Researcher: The surface this nanobody covers on 5-formyltetrahydrofolate cyclo-ligase from Caldimicrobium sp. is largely helical, mixing lysines with hydrophobic side chains.

The target is: MSVHQEEKTKLRSLFLAKREALSEVLVKDLSCKISQEAFKFILLQGFTKLAFYMAKGKEVSLSKAIGKSFIEGKGVYLPKTWLKERRLTFHRVYSFSDFVPGPFGLLEPNPKNEEADLGSLEVIFIPGLAFDVKGYRLGYGGGFYDRVLRETSALKVGVCYSFQLVECLPVEPHDVPVDLILTEDGTIQCQKP

The starting nanobody is: QVQLVESGGGLVQAGGSLRLSCAASGRNFSRVAMGWFRQAQGKEREFVATIEAGEGKQYYTNSVKGRFTISRDDATNTVYLQMNSLKPEDTAIYYCAAGVWFPGYDYSDEDNVLYWGQGTQVTVSS

Structure prediction before any mutation:
């Protein structure tokens, strides 16, 4: 295990513990605020082909932004998990009734639904345990989003609580940063060379 | 822009019937769950009924089950609440709501409501 991987493992445990310490009430309140900002951002940018995620545990929930996006007639795409391949595909969803049970107790899109061309998505909202000011992400270690980040042309928006935004994270040569970070305090443009 | 407008409220004798309507402005309300909540004077607002998007699975609070029927007409963006065998305890302001789908059983959680209507009064006299 590289020095960066050992450091990342320690940071993952730290940020998981901090997130699990949030009350359910606070998770709901902060998720509501972040969802409102996400939807305002979508409307301001005029985006029509949107990739979201479904929250697991105490992740920021974007379910209100997803619901409002359905009402506005936006193209909503959600991830299907392929555990053995450690990859995600994104599938068109027209309503919350378009879900089937997936791994980890999450609802996922029916795999027969239209699969997104990652090059056609305009914005992708990406979860993480932490983000730094340059947009580098600390994920869960499975590599599921790392491949998506390398392949998509979409605007990449990291989604987290404000305490998960840090000055600097360990970075590997192949890590792809996000473009923006969205917290309950609003959007932050990531620093780029 | 997004607006939910209830109608059909009023005064009715116990044992009577009313049909509430909720017109949703715009399009695509067929893609979200719709529901009814009510608030009696001096009480907290409570869940009455929800109808899911798609196949239209329905849920009811126990006190109205068998007496109230929720339905939706997606062609007109309208949700209905047929209220039969009305009791004085059904007296309340009735609110239409559009909300997100809940995995599990907590369809009564108001935190998942996206839009509320202004409400319509139902009064059941003894």
């Amino acid at each position: 295990m590289s020095v960066h991987q050992e450091e990342k493992t320690k940071l993952r445990s730290l940020f998981l513990a901090k997130r699990e310490a949030l009350s359910e009430v606070l998770v709901k309140d902060l998720s509501c605020k972040i969802s409102q900002e996400a939807f305002k951002f979508i409307l301001l940018q005029g985006f029509t082909k949107l990739a979201f995620y479904m929250a697991k545990g105490k992740e920021v929930s974007l379910s209100k932004a997803i619901g409002k996006s359905f009402i506005e007639g936006k193209g909503v795409y959600l991830p299907k998990t392929w555990l053995k391949e450690r990859r995600l595909t994104f599938h068109r969803v027209y309503s919350f009734s378009d879900f089937v049970p997936g791994p980890f107790g999450l609802l996922e899109p029916n795999p027969k639904n239209e699969e997104a061309d990652l090059g056609s998505l305009e914005v992708i909202f990406i979860p993480g345990l932490a983000f730094d000011v340059k947009g580098y992400r600390l994920g869960y270690g499975g590599g599921f989003y790392d491949r998506v980040l390398r392949e998509t042309s979409a605007l990449k928006v990291g989604v987290c609580y404000s305490f998960q935004l840090v000055e600097c994270l360990p970075v590997e040569p192949h890590d792809v940063p996000v473009d923006l970070i969205l917290t309950e305090d609003g959007t932050i443009q990531c620093q780029k060379p | 822009q997004v607006q939910l407008v209830e109608s059909g409220g009023g005064l009715v004798q116990a044992g009577g019937s009313l049909r509430l309507s909720c017109a949703a402005s715009g399009r695509n309300f067929s893609r979200v769950a719709m529901g009814w909540f009510r608030q009696a004077q001096g009480k907290e607002r409570e869940f009455v009924a929800t109808i899911e998007a798609g196949e239209g699975k329905q849920y009811y609070t126990n006190s109205v089950k068998g007496r109230f029927t929720i339905s939706r007409d997606d062609a007109t963006n309208t949700v209905y609440l047929q209220m039969n065998s009305l009791k004085p305890e059904d007296t309340a302001i009735y609110y239409c709501a559009a909300g997100v789908w809940f995995p599990g059983y907590d369809y009564s959680d108001e935190d998942n409501v996206l839009y509320w209507g202004q409400g319509t009064q139902v009064t059941v006299s003894s």

Modeller: Numbering runs sequentially along each chain, without an antibody scheme. All structures and outcomes here are computed, not measured, so real binding may differ.

Researcher: The first round is Leu114Asn in the nanobody's CDR3, where leucine rests against target Lys64, Gly67 and Lys68. Is it likely to gain or lose affinity?

Modeller: It is predicted to lose a great deal. Asparagine hydrogen-bonds to the target's Lys64 backbone and meets Gly67, Lys68 and Ile71, while binder Asn28 lets go of Ile71. A polar amide probably substitutes poorly for leucine against this helix.

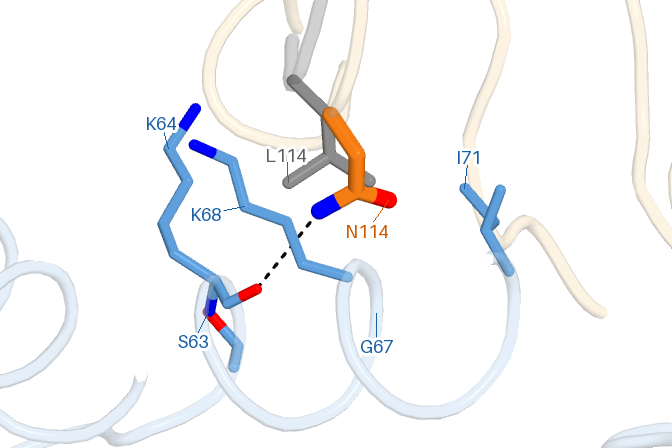
Leu114Asn is shown by target Lys64, Gly67 and Lys68, with the old side chain gray, the new one orange and target residues blue. Each close-up shows one of several predicted models, with close polar atoms joined by dashes; some don't hold up in repeat predictions, and the text doesn't count them.

Researcher: Would I regret ordering Trp101Ile with Asp111Lys? The tryptophan has no stable contact, and the aspartate makes a backbone hydrogen bond to target Lys64.

Modeller: Probably; predicted binding gets far worse. The complex cannot be placed reliably. Lysine might be repelled by the target's nearby lysines, but either mutation could be responsible.

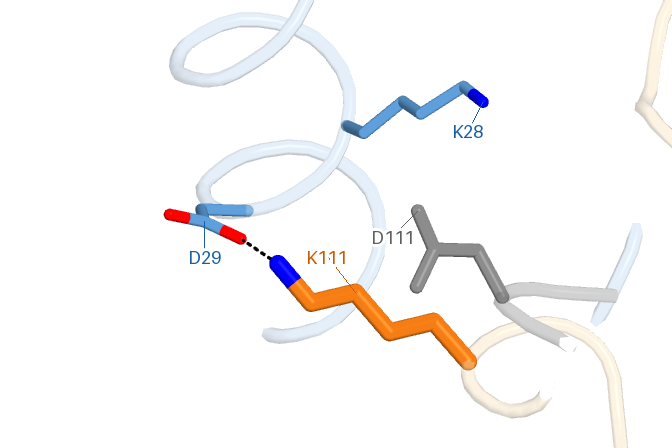
Asp111Lys is shown near target Lys28 and Asp29.

Researcher: Does Asp111Tyr, replacing that same aspartate, tend to improve or spoil binding?

Modeller: It improves predicted binding and becomes the running best. Tyrosine keeps the backbone bond and lies against target Lys28, Cys32 and Lys64, its ring plausibly suiting the lysines' hydrocarbon stems. Binder Ala53 and Val113 gain backbone bonds to target Ser97 and Lys64, respectively.

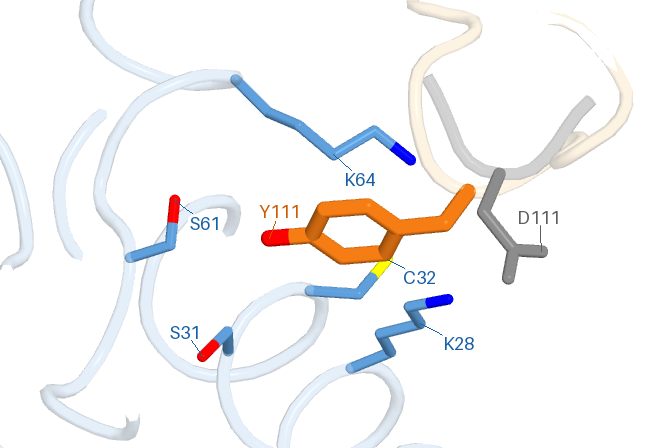
Asp111Tyr appears with target Lys28, Cys32 and Lys64.

Researcher: Ala53Ser with Tyr111Asp changes both that ring and the CDR2 alanine bonded to target Ser97. Is this a poorer binder than the running best?

Modeller: Yes, as modelled. Serine only grazes target Ser95, Phe96 and Ser97, and aspartate keeps just the backbone bond. Losing the ring is the likely cause, though this pair doesn't isolate it.

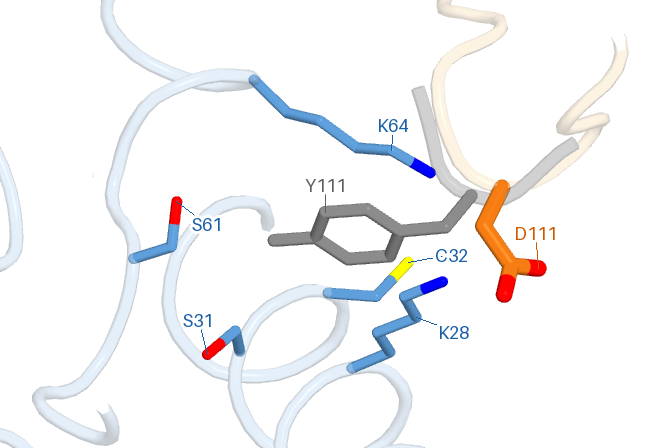
Tyr111Asp is drawn beside target Lys28, Cys32 and Lys64.

Researcher: Should I worry about Arg31Glu with Tyr115Met? The CDR1 arginine touches target Phe70 and Tyr94, and the CDR3 tyrosine touches Lys68 and Ile71.

Modeller: Yes, binding is predicted to worsen sharply. Glutamate meets only target Ser95, methionine finds no lasting partner, and binder Leu114 loses target Lys68. Lost packing at either site could explain it.

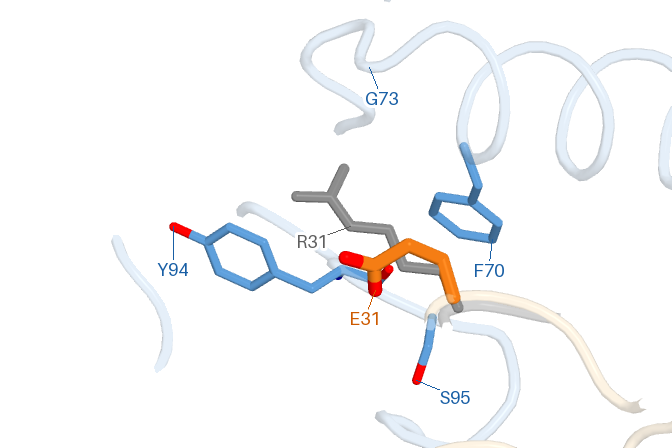
Arg31Glu appears with target Phe70, Tyr94 and Ser95.

Researcher: Assess Glu52Asp in CDR2, where glutamate just brushes target Ser97. Gain or loss?

Modeller: Likely neither; predicted affinity holds, and the running best stays. Aspartate also brushes Ser97, so shortening this peripheral acid seems to matter little.

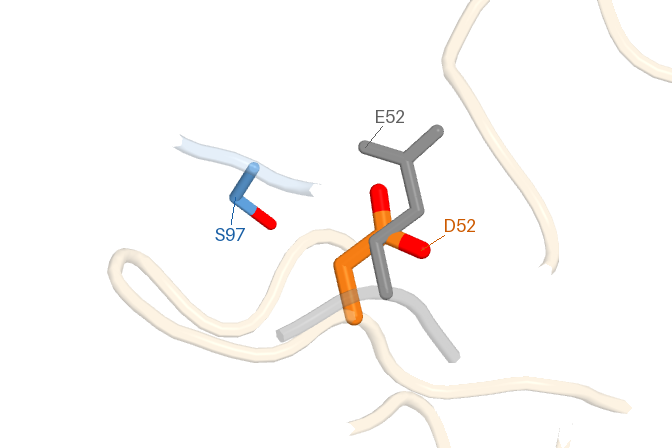
Glu52Asp is shown near target Ser97.

Researcher: Would I regret Arg31Met with Val113Ala? The arginine leans on target Phe70 and Tyr94, and the CDR3 valine's backbone bonds to Lys64.

Modeller: Not really; computed binding is about unchanged, though neither mutation is kept. Methionine touches target Phe70 and Ser95, perhaps standing in for arginine's long stem. Alanine preserves the backbone bond.

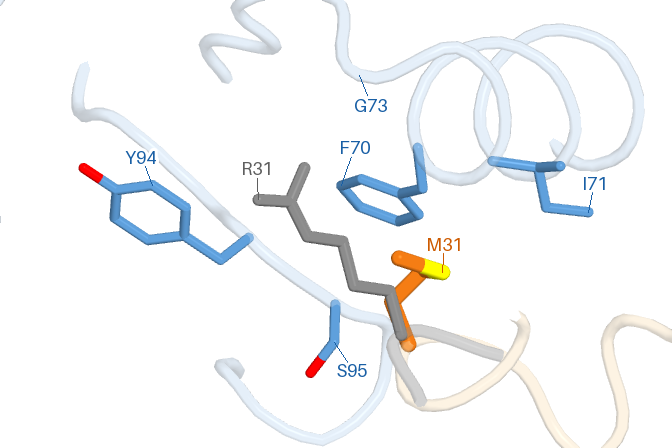
Arg31Met is drawn with target Phe70, Tyr94 and Ser95.

Researcher: In CDR1, Val32 sits against target Ile71. Does Val32Gly improve or spoil binding?

Modeller: It is expected to spoil it badly. Glycine makes no stable contact, and binder Asn28 and Ala53 lose their hydrogen bonds to the target. Removing valine probably leaves a gap and loosens the loop.

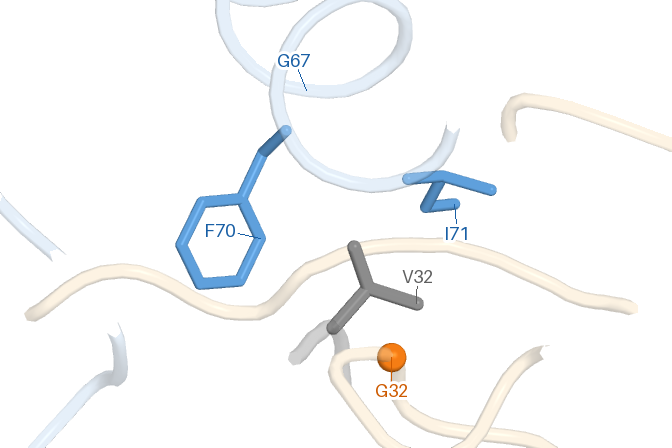
Val32Gly appears beside target Gly67, Phe70 and Ile71.

Researcher: Tyr111Gln replaces the ring lying against target Lys28, Cys32 and Lys64. Is that a poorer binder?

Modeller: Yes, it is predicted to be poorer. Glutamine keeps the backbone bond and hydrogen-bonds to target Asp29, which apparently cannot repay the lost packing. Binder Ala53 also loses its bond to target Ser97.

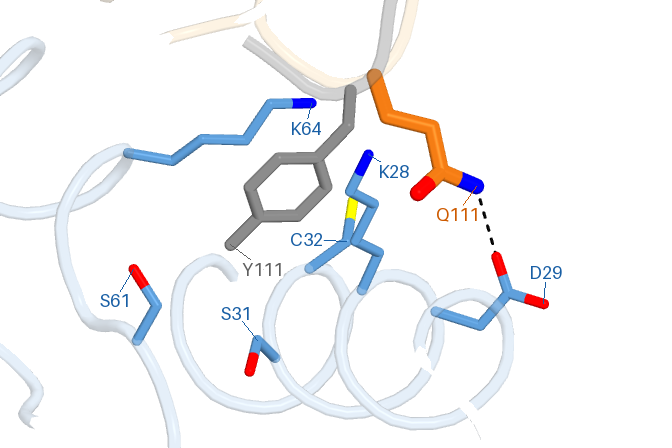
Tyr111Gln is shown with target Lys28, Asp29, Cys32 and Lys64.

Researcher: Might Asp109Glu with Leu114Val wreck binding? The CDR3 aspartate forms a salt bridge with target Lys28, and the leucine spans Lys64, Gly67 and Lys68.

Modeller: Yes, predicted binding falls steeply. The salt bridge survives, but valine misses target Gly67, and binder Ala53 loses its bond. Valine's shorter reach may matter, although the mutations aren't separated.

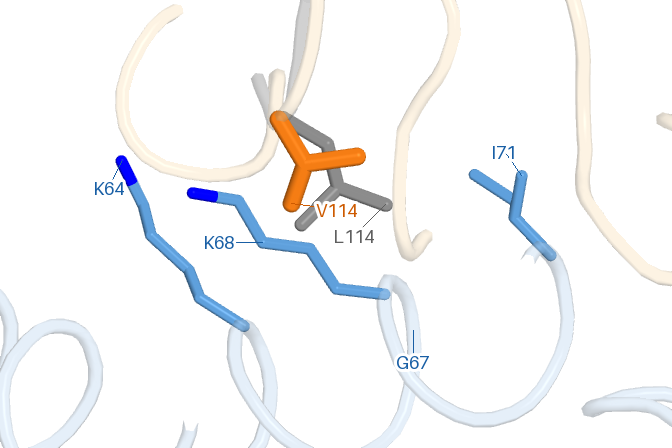
Leu114Val is drawn by target Lys64, Gly67 and Lys68.

Researcher: Assess Ala53Ser with Gly99Leu. The alanine's backbone bonds to target Ser97, while the CDR3 glycine has no regular partner.

Modeller: A gain in affinity is predicted, and both join the running best. Serine hydrogen-bonds to target Ser97, leucine skims target Phe96, and binder Val100 reaches target Lys64. The hydroxyl or a stiffer CDR3 could be helping.

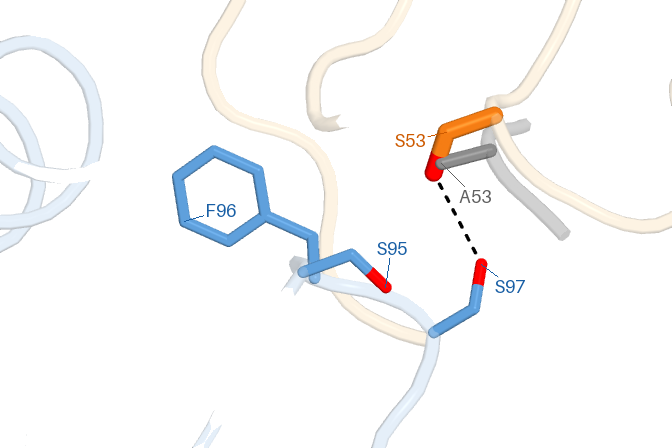
Ala53Ser appears with target Ser95, Phe96 and Ser97.

Researcher: Would I regret Tyr115Ala, which removes the ring against target Lys68 and Ile71?

Modeller: Probably; modelled binding gets worse. Alanine holds neither contact. Binder Val2 now meets target Ile71, but seemingly cannot replace the ring.

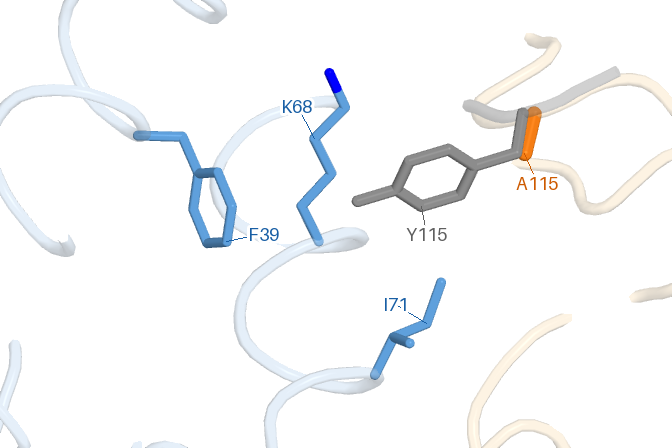
Tyr115Ala is shown with target Phe39, Lys68 and Ile71.

Researcher: Does Trp101Phe with Pro103Asp improve or spoil things? Both CDR3 residues graze target Phe96, and the proline also grazes Leu107.

Modeller: Neither, by prediction, so the running best stands. Phenylalanine still brushes target Phe96, and aspartate only Leu107. Such light contacts probably leave room for variation.

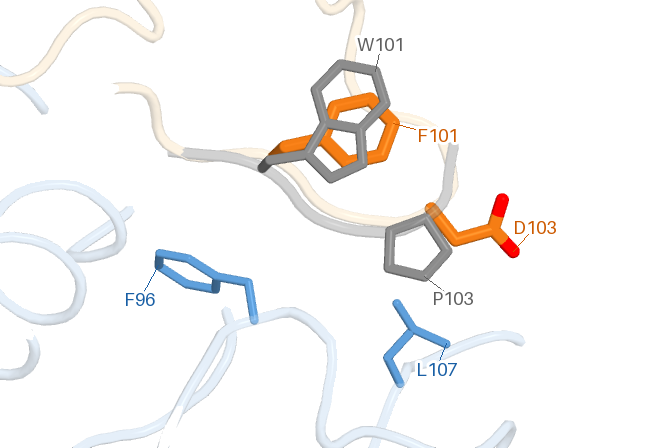
Pro103Asp and Trp101Phe appear near target Phe96 and Leu107.

Researcher: Glu52Asp now comes with Ser108Ala in CDR3, and neither old residue steadily touches the target. Is this a poorer binder?

Modeller: No, it is predicted to be better, and both are carried forward. Neither new residue holds a contact, but binder Val32 gains target Phe70 and binder Phe102 gains target Ser63, while binder Tyr111 loses its backbone bond. The effect may be indirect; the contacts don't settle why.

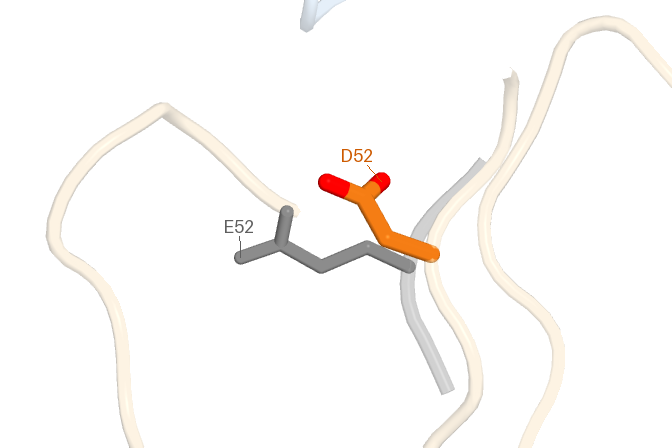
Glu52Asp is shown with no target residue close enough to draw.

Researcher: Should I worry about Ala98Leu? This CDR3 alanine lightly touches target Ile71.

Modeller: Yes, binding is predicted to worsen. Leucine touches Ile71 just as lightly, and binder Val32 trades target Phe70 for Phe96. The added bulk may nudge CDR1.

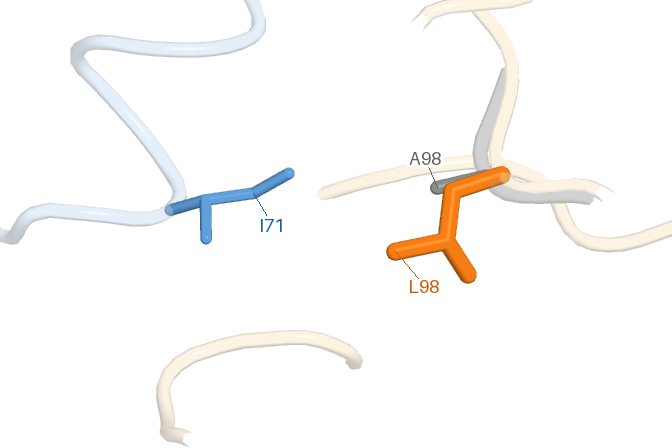
Ala98Leu is drawn beside target Ile71.

Researcher: Assess Arg31Ser with Tyr111Trp. The arginine contacts target Phe70 and Tyr94, near the like-charged Arg92. The tyrosine now lies against target Lys28 and Asp29, hydrogen-bonding to the latter.

Modeller: Expect a loss of affinity. Serine meets target Phe70 and Ser95 and forms a backbone bond with Phe96. Tryptophan keeps the packing but swaps the Asp29 bond for a backbone bond to target Lys64. Binder Asn28 loses target Ile71, which may contribute, but neither mutation can be singled out.

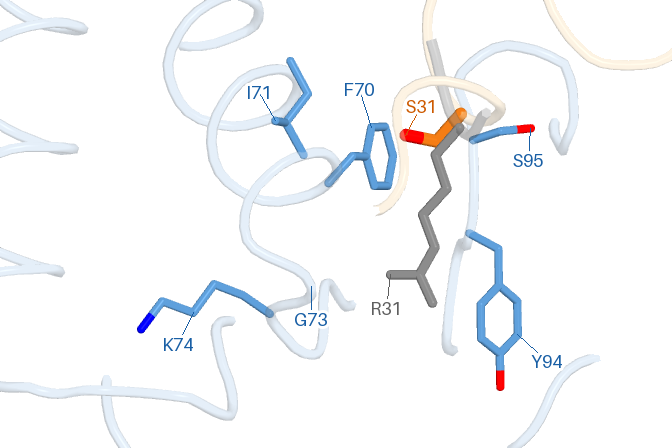
Arg31Ser appears with target Phe70, Ile71, Tyr94 and Ser95.

Researcher: Would I regret Leu114Thr, at the leucine covering target Lys64, Gly67 and Lys68?

Modeller: Probably; computed binding gets worse. Threonine touches the same residues but, being smaller and more polar, presumably covers them less well. Binder Val32 and Phe102 also lose target Phe70 and Ser63, respectively.

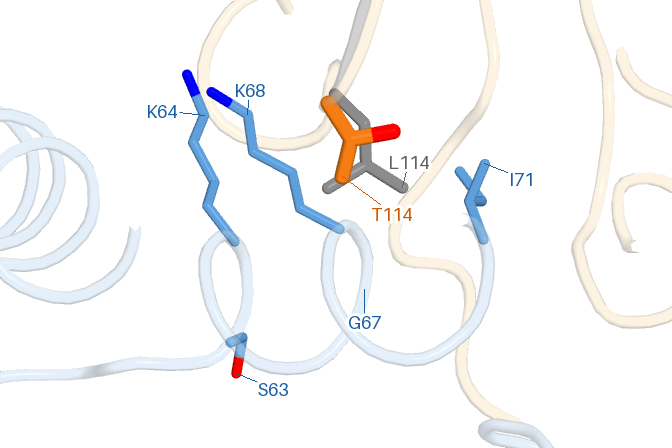
Leu114Thr is shown by target Lys64, Gly67 and Lys68.

Researcher: Is Phe102Ile with Tyr111Asp a poorer binder? The CDR3 phenylalanine nestles among target Met54, Ser63, Phe96, Phe99 and Leu107, and the tyrosine engages Lys28 and Asp29.

Modeller: Yes, poorer in the prediction. Isoleucine retains only target Phe96. Aspartate touches target Lys28 and bonds through its backbone to Lys64, but loses Asp29. Either missing ring could account for it.

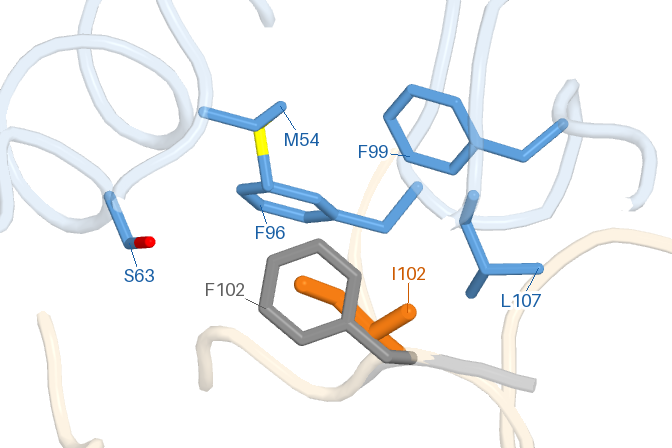
Phe102Ile is drawn among target Met54, Ser63, Phe96, Phe99 and Leu107.

Researcher: Which design is best overall?

Modeller: The one carrying Glu52Asp, Ala53Ser, Gly99Leu, Ser108Ala and Asp111Tyr. It is predicted to bind far better than the start, with a confidently modelled interface.

Its sequence is: QVQLVESGGGLVQAGGSLRLSCAASGRNFSRVAMGWFRQAQGKEREFVATIDSGEGKQYYTNSVKGRFTISRDDATNTVYLQMNSLKPEDTAIYYCAALVWFPGYDYADEYNVLYWGQGTQVTVSS

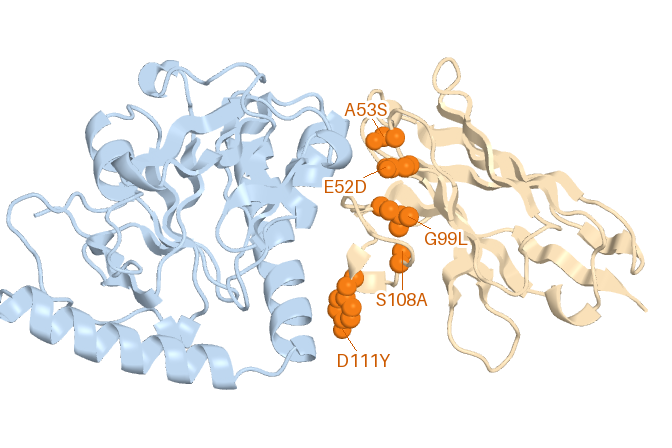
The final complex shows the target pale blue, the binder pale orange and side chains that differ from the start as orange spheres.

Researcher: So what does this target want from a binder?

Modeller: The predictions favor hydrophobic cover over the target helix from Lys64 to Ile71, supplied by binder Val32, Leu114 and Tyr115, with Asn28 and Phe29 also gripping target Ile71. They favor tyrosine at binder position 111, beside target Lys28 and Asp29, over aspartate or glutamine. An aromatic ring at binder 102 and a long side chain at 31 also look useful, though that evidence comes from paired mutations. Likewise, binder Ser53 with Leu99, and Asp52 with Ala108, are supported only as pairs.

The predictions argue against shrinking the main packing residues, exchanging their packing for a hydrogen bond, or adding bulk at binder position 98. Despite the target's lysines, nonpolar and aromatic contact appears to suit this surface better than added negative charge.